Scientist: The chemical problem here is a mixed surface. The target is TsaE, a tRNA threonylcarbamoyladenosine biosynthesis protein from Planctomycetota, and the site sets acidic helix residues beside a greasy loop, with basic side chains close by. A binder has to satisfy all three. Ours is a nanobody, numbered straight along its chain.
Target sequence: MSTSSDTQAVFIVTTSSEKETMELGRKIGGLLVPGDVVALTGSLGSGKTTLVKGLASGLGIGDVREVRSASFLLVAEYKARIPIYHFDAYRLEGAGEMYDLGCDEIFWGDGVSVVEWADRVEECLPENCLRISMHIEGPASRRITVSSRGKRYDGMVSSLKRGGL
Starting nanobody: QVQLQESGGGSVQPGGSLTLSCAASGYTSSIYSMGWFRQAPGKENEGVAAINFRDGSITYADSVKGRFTISRDNAKDTVYLRMNSLKPEDTAIYYCASLSRPRGRRPVLTYWGQGTQVTVSS

A model of the two together, with the target as the first chain:
Amino acid sequence: MSTSSDTQAVFIVTTSSEKETMELGRKIGGLLVPGDVVALTGSLGSGKTTLVKGLASGLGIGDVREVRSASFLLVAEYKARIPIYHFDAYRLEGAGEMYDLGCDEIFWGDGVSVVEWADRVEECLPENCLRISMHIEGPASRRITVSSRGKRYDGMVSSLKRGGL
Amino acid sequence: QVQLQESGGGSVQPGGSLTLSCAASGYTSSIYSMGWFRQAPGKENEGVAAINFRDGSITYADSVKGRFTISRDNAKDTVYLRMNSLKPEDTAIYYCASLSRPRGRRPVLTYWGQGTQVTVSS
Repeated sequence: MSTSSDTQAVFIVTTSSEKETMELGRKIGGLLVPGDVVALTGSLGSGKTTLVKGLASGLGIGDVREVRSASFLLVAEYKARIPIYHFDAYRLEGAGEMYDLGCDEIFWGDGVSVVEWADRVEECLPENCLRISMHIEGPASRRITVSSRGKRYDGMVSSLKRGGL
Repeated sequence: QVQLQESGGGSVQPGGSLTLSCAASGYTSSIYSMGWFRQAPGKENEGVAAINFRDGSITYADSVKGRFTISRDNAKDTVYLRMNSLKPEDTAIYYCASLSRPRGRRPVLTYWGQGTQVTVSS
């Protein structure tokens, strides 16, 4: 039995292709509900946008090609079963700019929020969120760490482990 | 609402140049950023260039750095994409997009233009 001493739930998987990364995203997306926030980190080229396409697919987006590199615009909105708000914090100086975009209203709103480069805006993130870190291990290989912050997300991470991704 | 109108697309030989423009109308004082995206046949949509209206910072895709220049005419609420040294790989429908925040603390919204075709072939 895990201790009560703040060990967060962690799920680590290696994907060997863009398709596998997208499929992981789809499974995670299927577990998301309104108000969920996904904090996504990883170097440029680690596959963050591919994962976002997967997340959108799991949320029932009609056409994953709608998931664009809209990160150039800082925030994109996609229509799915519930709205998806896709933030890219790479160009932001900090949490103040996220607040100027209305992030607090969006995070507490009717959709799911996905924040790329979330480490740059940690102060604005909800205390409870799902964390996904992507690390390049090879040309098509990625190590992906899914971890929780908060009780809701602990259960989600445990569900992913049992599902045998 | 913000409305976007692209123009300047067309056909050009490799090595040629084109300038796209995107005129914004409506509640343009609410625009946070504008940018260009493209989608080639059978390919996914990709970001090309964007300009942040708050601080003037500019982002380019690696595939276009040094060849493309985004600029803004504040007086006309218009952004331009000057495309030099065009390659067949640059053939795509180019879309203008804006990120706008309605008055107050309302969430930002994304607006898209209709797209303009750029074709680079010999």

Colleague: One caution first: the structures and the rankings all come from computation, and no experiment stands behind any of them. In the starting model, the target's acids are Asp100, Asp104 and Glu105, its greasy loop is Phe72 to Leu74, and its basic residues include Lys53 and Arg91. The binder's CDR3 covers much of this, helped by CDR1, CDR2 and some framework residues.

Scientist: Take CDR3 first. Binder Arg101 forms a salt bridge with target Glu105, packs against Asp100 and hydrogen-bonds to the backbone of Tyr99 and Asp100. The edit is R101Y. What happens?

Colleague: Predicted binding is reduced, so the starting design remains the baseline. The model doesn't settle on a reliable placement for Tyr101, so its contacts can't be read. A likely reason is charge: tyrosine can't replace arginine's positive charge beside two acids.

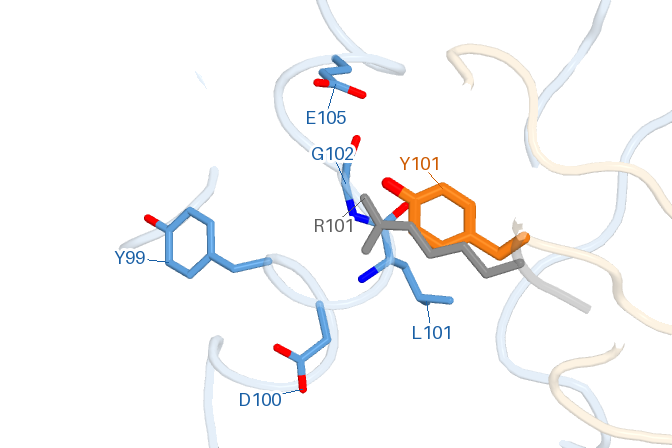
Close-up of R101Y, with the old side chain in gray, the new one in orange and the target's Tyr99, Asp100, Leu101, Gly102 and Glu105 in blue. Dashes in these pictures mark polar contacts in a single prediction; the discussion ignores those that don't recur across predictions.

Scientist: In CDR1, binder Tyr32 packs against target Asp100 and Leu101. The next candidate carries Y32S, a much smaller polar side chain.

Colleague: It ranks lower in the predictions, and the baseline is unchanged. Ser32 has no dependable modelled position either. Serine probably offers too little surface to cover what the tyrosine ring covered.

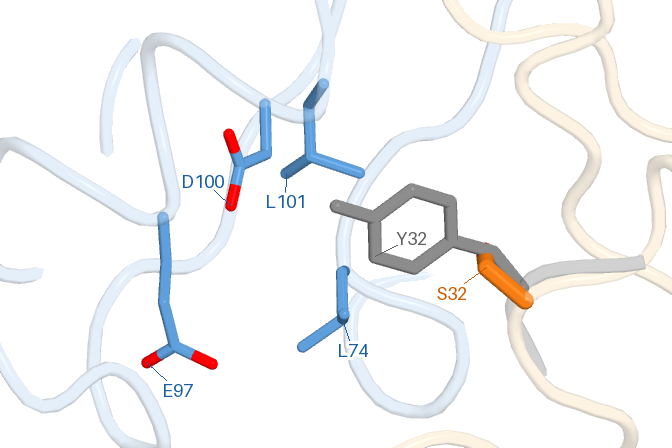
Close-up of Y32S, laid onto the earlier design's pose, with the target's Leu74, Glu97, Asp100 and Leu101.

Scientist: With acids nearby, a positive charge might be an alternative at that spot. The edit is Y32R, replacing the same Tyr32 contacts with Asp100 and Leu101.

Colleague: This one also scores below the baseline in predicted binding, and isn't carried forward. Arg32 isn't placed with confidence. Since arginine is large and positive, size and charge don't seem to be enough; the aromatic ring may be what matters.

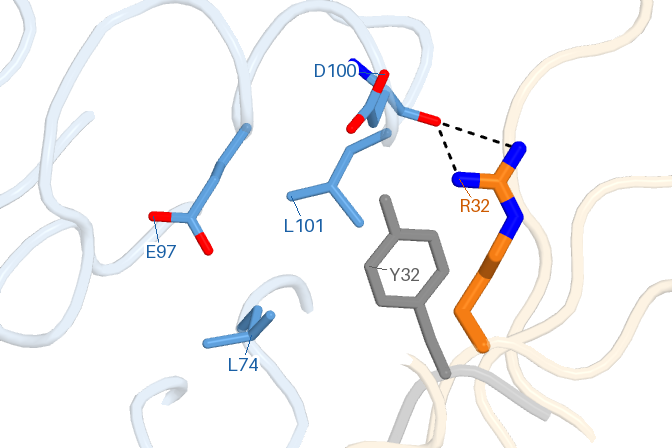
Close-up of Y32R, with the target's Leu74, Glu97, Asp100 and Leu101.

Scientist: Now CDR2. Binder Ser57 makes no lasting contact with the target. The edit is S57Y.

Colleague: Predicted affinity rises by a large margin, and S57Y becomes part of the new baseline. Tyr57 packs against target Arg91. Binder Asp55 now forms a salt bridge with Arg91 too, while binder Thr59 loses its hydrogen bond to it. The likely gain is an aromatic face against arginine's long side chain, where serine reached nothing.

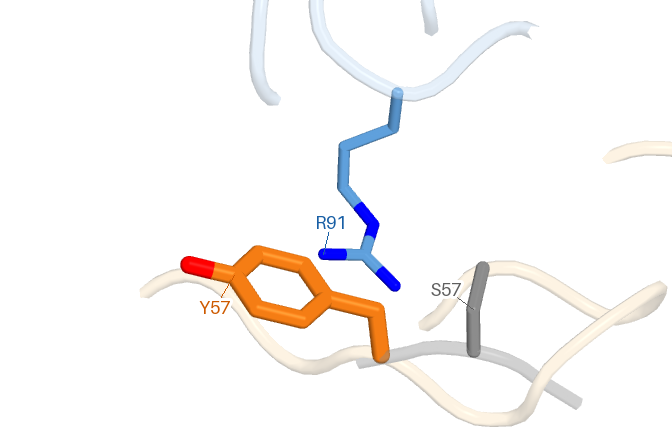
Close-up of S57Y, with the target's Arg91.

Scientist: From that baseline, look at binder Ser33 in CDR1, whose side chain hydrogen-bonds to the backbone of target Leu73. The candidate has S33R.

Colleague: Predicted binding is reduced sharply, and the baseline holds. Yet Arg33 does make contacts: it packs against Phe72, Leu73 and Leu74 and hydrogen-bonds to the backbone of Phe72. Elsewhere, though, binder Phe37 loses Arg68, Glu44 loses its packing on Arg65, and Asp55 loses its salt bridge with Arg91. The bulk of arginine may disturb the surrounding fit.

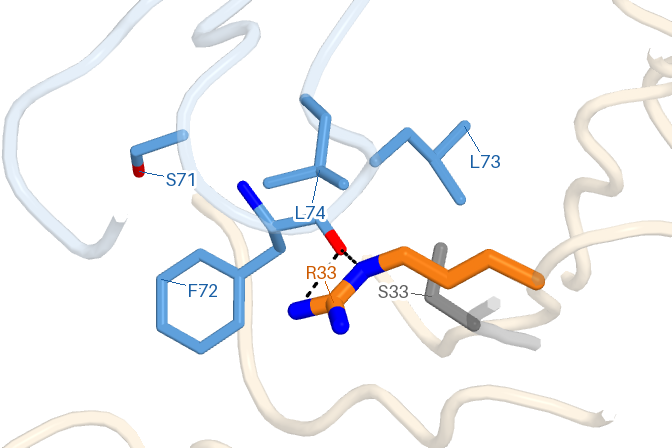
Close-up of S33R, with the target's Ser71, Phe72, Leu73 and Leu74.

Scientist: The loop facing Ser33 is greasy, so what about a greasy side chain? S33F again gives up the serine's hydrogen bond to the backbone of Leu73.

Colleague: It ranks far lower in the predictions and is dropped. No trustworthy placement emerges for Phe33. As with arginine, the simplest inference is size: the two replacements differ in chemistry, but both are much larger than serine.

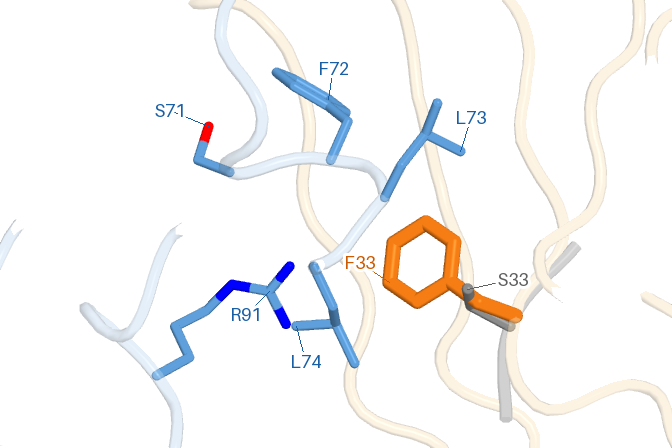
Close-up of S33F, with the target's Ser71, Phe72, Leu73, Leu74 and Arg91.

Scientist: Back in CDR2, binder Asp55 now has its salt bridge with target Arg91. The edit D55G removes that side chain altogether.

Colleague: Predicted affinity falls steeply, so Asp55 stays in the baseline. Gly55 holds no steady contact with the target. Some contacts appear elsewhere, such as binder Asn52 with Glu97, but Ser33, Phe37 and Glu44 each lose one. Glycine has no charge to offer Arg91, which probably contributes.

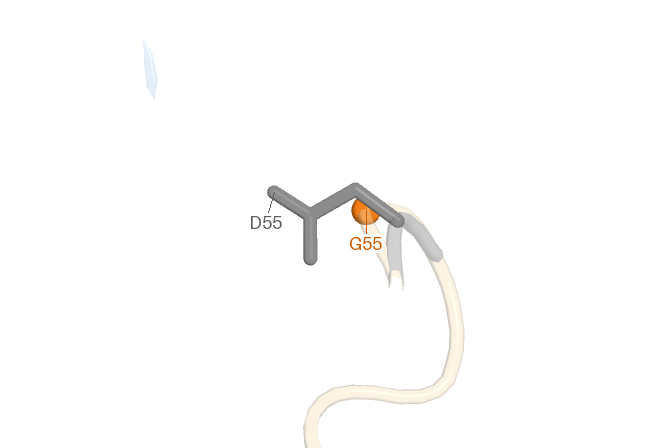
Close-up of D55G, with the old binder laid onto the new pose and no target residue close enough to be drawn.

Scientist: In CDR3, binder Leu99 packs against target Leu73 and Val75. The edit is L99S, which keeps a side chain there but makes it small and polar.

Colleague: The candidate scores below the baseline in predicted binding, and Leu99 is retained. Ser99 hydrogen-bonds to the backbone of Leu73, and binder Val108 and Thr110 both pick up contacts with Val75. Those gains don't appear to make up for leucine's greasy surface against greasy neighbors.

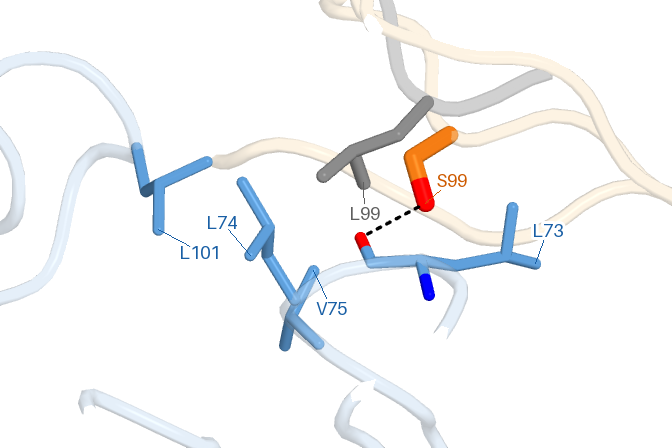
Close-up of L99S, with the target's Leu73, Leu74, Val75 and Leu101.

Scientist: Return to Asp55 and its salt bridge with Arg91. D55S keeps a polar group but gives up the charge.

Colleague: Predicted binding is reduced, though not as drastically as with glycine. The baseline keeps aspartate. Ser55 has no steady target contact, even though Tyr57 gains a hydrogen bond to Arg91. Both replacements lack a negative charge, which fits the idea that Arg91 favors an acid here.

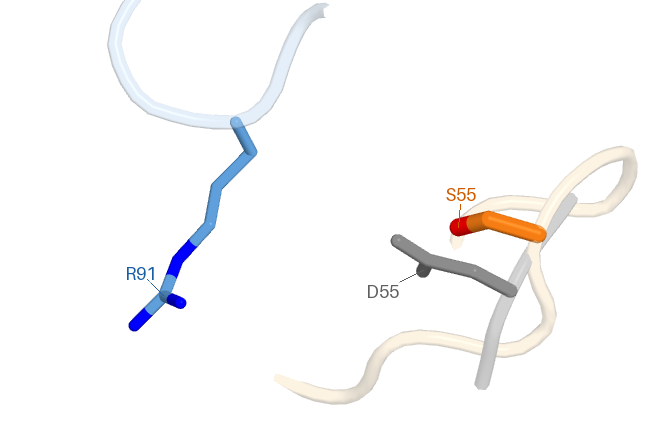
Close-up of D55S, with the target's Arg91.

Scientist: Tyr32 once more. In the current baseline it packs against target Leu101, and its side chain hydrogen-bonds to the backbone of Asp100. The edit is Y32D.

Colleague: It ranks far below the baseline in the predictions, which stays put. Asp32 can't be placed reliably. It lacks the ring, as serine and arginine do, and it also brings a negative charge towards an acidic patch, a plausible extra penalty.

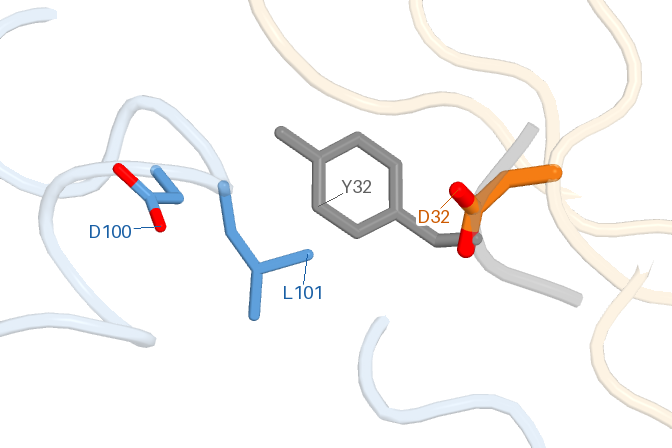
Close-up of Y32D, with the target's Asp100 and Leu101.

Scientist: For Leu99, packed on Leu73 and Val75, a greasy but shorter option is L99A.

Colleague: Predicted affinity falls again, and leucine is kept. Ala99 only grazes Leu73 and Val75. Val108 gains packing on Val75, but Asp55 loses its salt bridge with Arg91. Alanine is nonpolar, so the likely shortfall is size; this position seems to need leucine's reach as well as its greasiness.

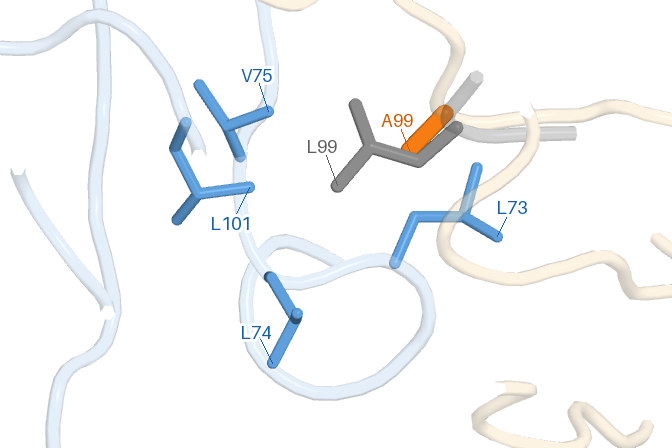
Close-up of L99A, with the target's Leu73, Leu74, Val75 and Leu101.

Scientist: Further along CDR3, binder Pro107 packs against target Glu105 and Ile106. The edit is P107Y.

Colleague: Predicted binding is essentially unchanged, so the baseline isn't replaced. Tyr107 keeps both neighbors and adds Gly102, while Thr110 gains a hydrogen bond to the backbone of Val75. Against that, contacts made by Ser33, Asp55 and Leu99 are lost. The larger side chain is tolerated, but its extra contact may simply be offset elsewhere.

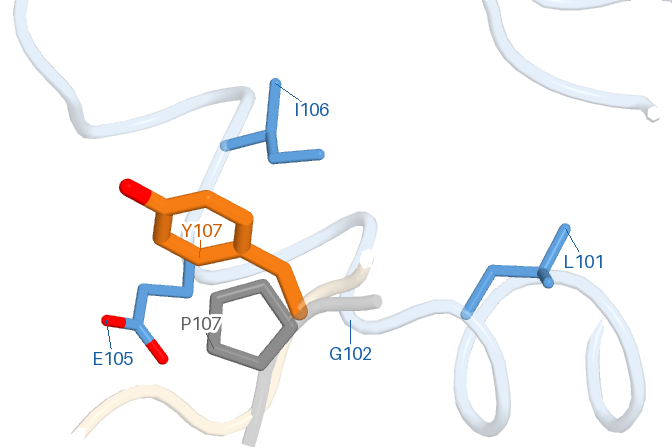
Close-up of P107Y, with the target's Leu101, Gly102, Glu105 and Ile106.

Scientist: In CDR2, binder Arg54 has a salt bridge with Asp100 in the starting model but no steady contact in the current baseline. The candidate carries R54K, one positive side chain for another.

Colleague: It scores above the baseline in predicted binding and becomes the new one. Lys54 comes only marginally close to Glu97 and Asp100. Val108 gains packing on Val75 and Thr110 a hydrogen bond to Glu77, while Ser33 loses its bond to Leu73. A positive charge suits the acids, but arginine has one too, so these contacts don't really explain the gain.

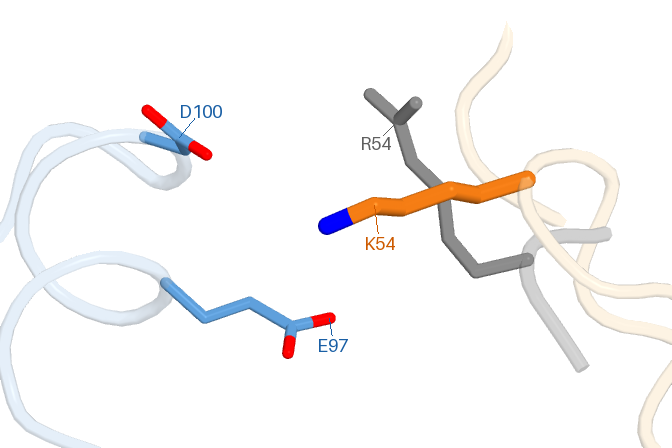
Close-up of R54K, with the target's Glu97 and Asp100.

Scientist: Tyr57, packed on target Arg91, can now be tested from the other side. The edit is Y57N.

Colleague: Predicted affinity drops severely, and Tyr57 remains. Asn57 finds no steady contact, and Thr110 loses its hydrogen bonds to Glu77. Like the original serine, asparagine is small and polar and lacks the ring that packs on Arg91, which is the probable cause.

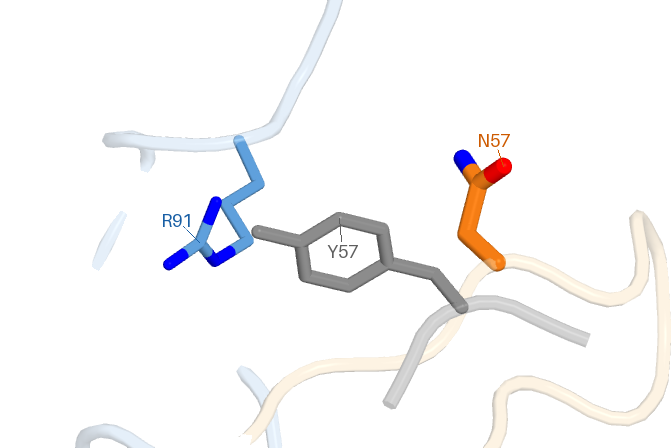
Close-up of Y57N, with the target's Arg91.

Scientist: Pro107 now packs on target Gly102, Glu105 and Ile106. The edit P107S trades it for a small polar side chain.

Colleague: Predicted binding is improved, so this candidate becomes the baseline. Ser107 keeps all three neighbors and hydrogen-bonds to Glu105 through both its side chain and its backbone. Arg106 gains a backbone hydrogen bond to Glu105 as well, although Val108 and Thr110 each lose a contact. Serine's hydroxyl likely suits an acid better than proline's nonpolar ring.

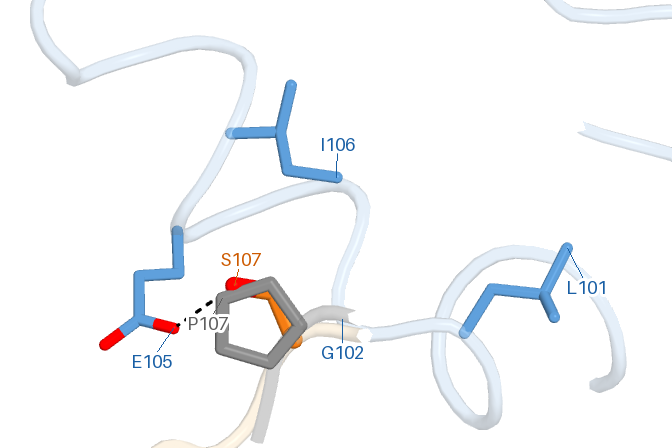
Close-up of P107S, with the target's Leu101, Gly102, Glu105 and Ile106.

Scientist: So where does that leave the design overall?

Colleague: The last baseline is the overall best. It combines S57Y, R54K and P107S, and ranks far above the start in predicted binding.
Final nanobody: QVQLQESGGGSVQPGGSLTLSCAASGYTSSIYSMGWFRQAPGKENEGVAAINFKDGYITYADSVKGRFTISRDNAKDTVYLRMNSLKPEDTAIYYCASLSRPRGRRSVLTYWGQGTQVTVSS

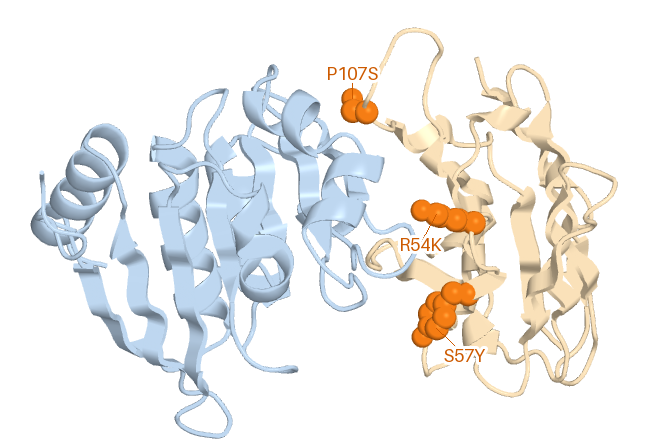
The whole final complex, with the target in pale blue, the binder in pale orange and the side chains that differ from the start as orange spheres.

Scientist: What does this target want from a binder, then?

Colleague: The predictions favor an aromatic ring at 57 against Arg91: tyrosine gains greatly over serine, and asparagine loses that gain. They also favor tyrosine at 32, by Leu101, since serine, arginine and aspartate all rank lower. At 99, a full-sized greasy side chain suits Leu73 and Val75; alanine is too short and serine too polar.

Scientist: And the charged positions?

Colleague: Positive charge belongs near the acids. Arg101 is favored over tyrosine, the only replacement tried, and Lys54, which reaches Asp100 in the final model, over arginine, for reasons that remain unclear. Serine at 107 suits Glu105, while tyrosine there was neutral in an earlier baseline. Aspartate at 55 beat glycine and serine, but its salt bridge with Arg91 is absent from the final model, so that explanation is tentative.

Scientist: What should be avoided?

Colleague: Bulk at 33, where arginine and phenylalanine both did very badly; small or charged replacements at 32; and trimming Leu99. Framework residues Phe37, Glu44 and Trp112 also touch the target, but no edit tested them, so their importance is still open.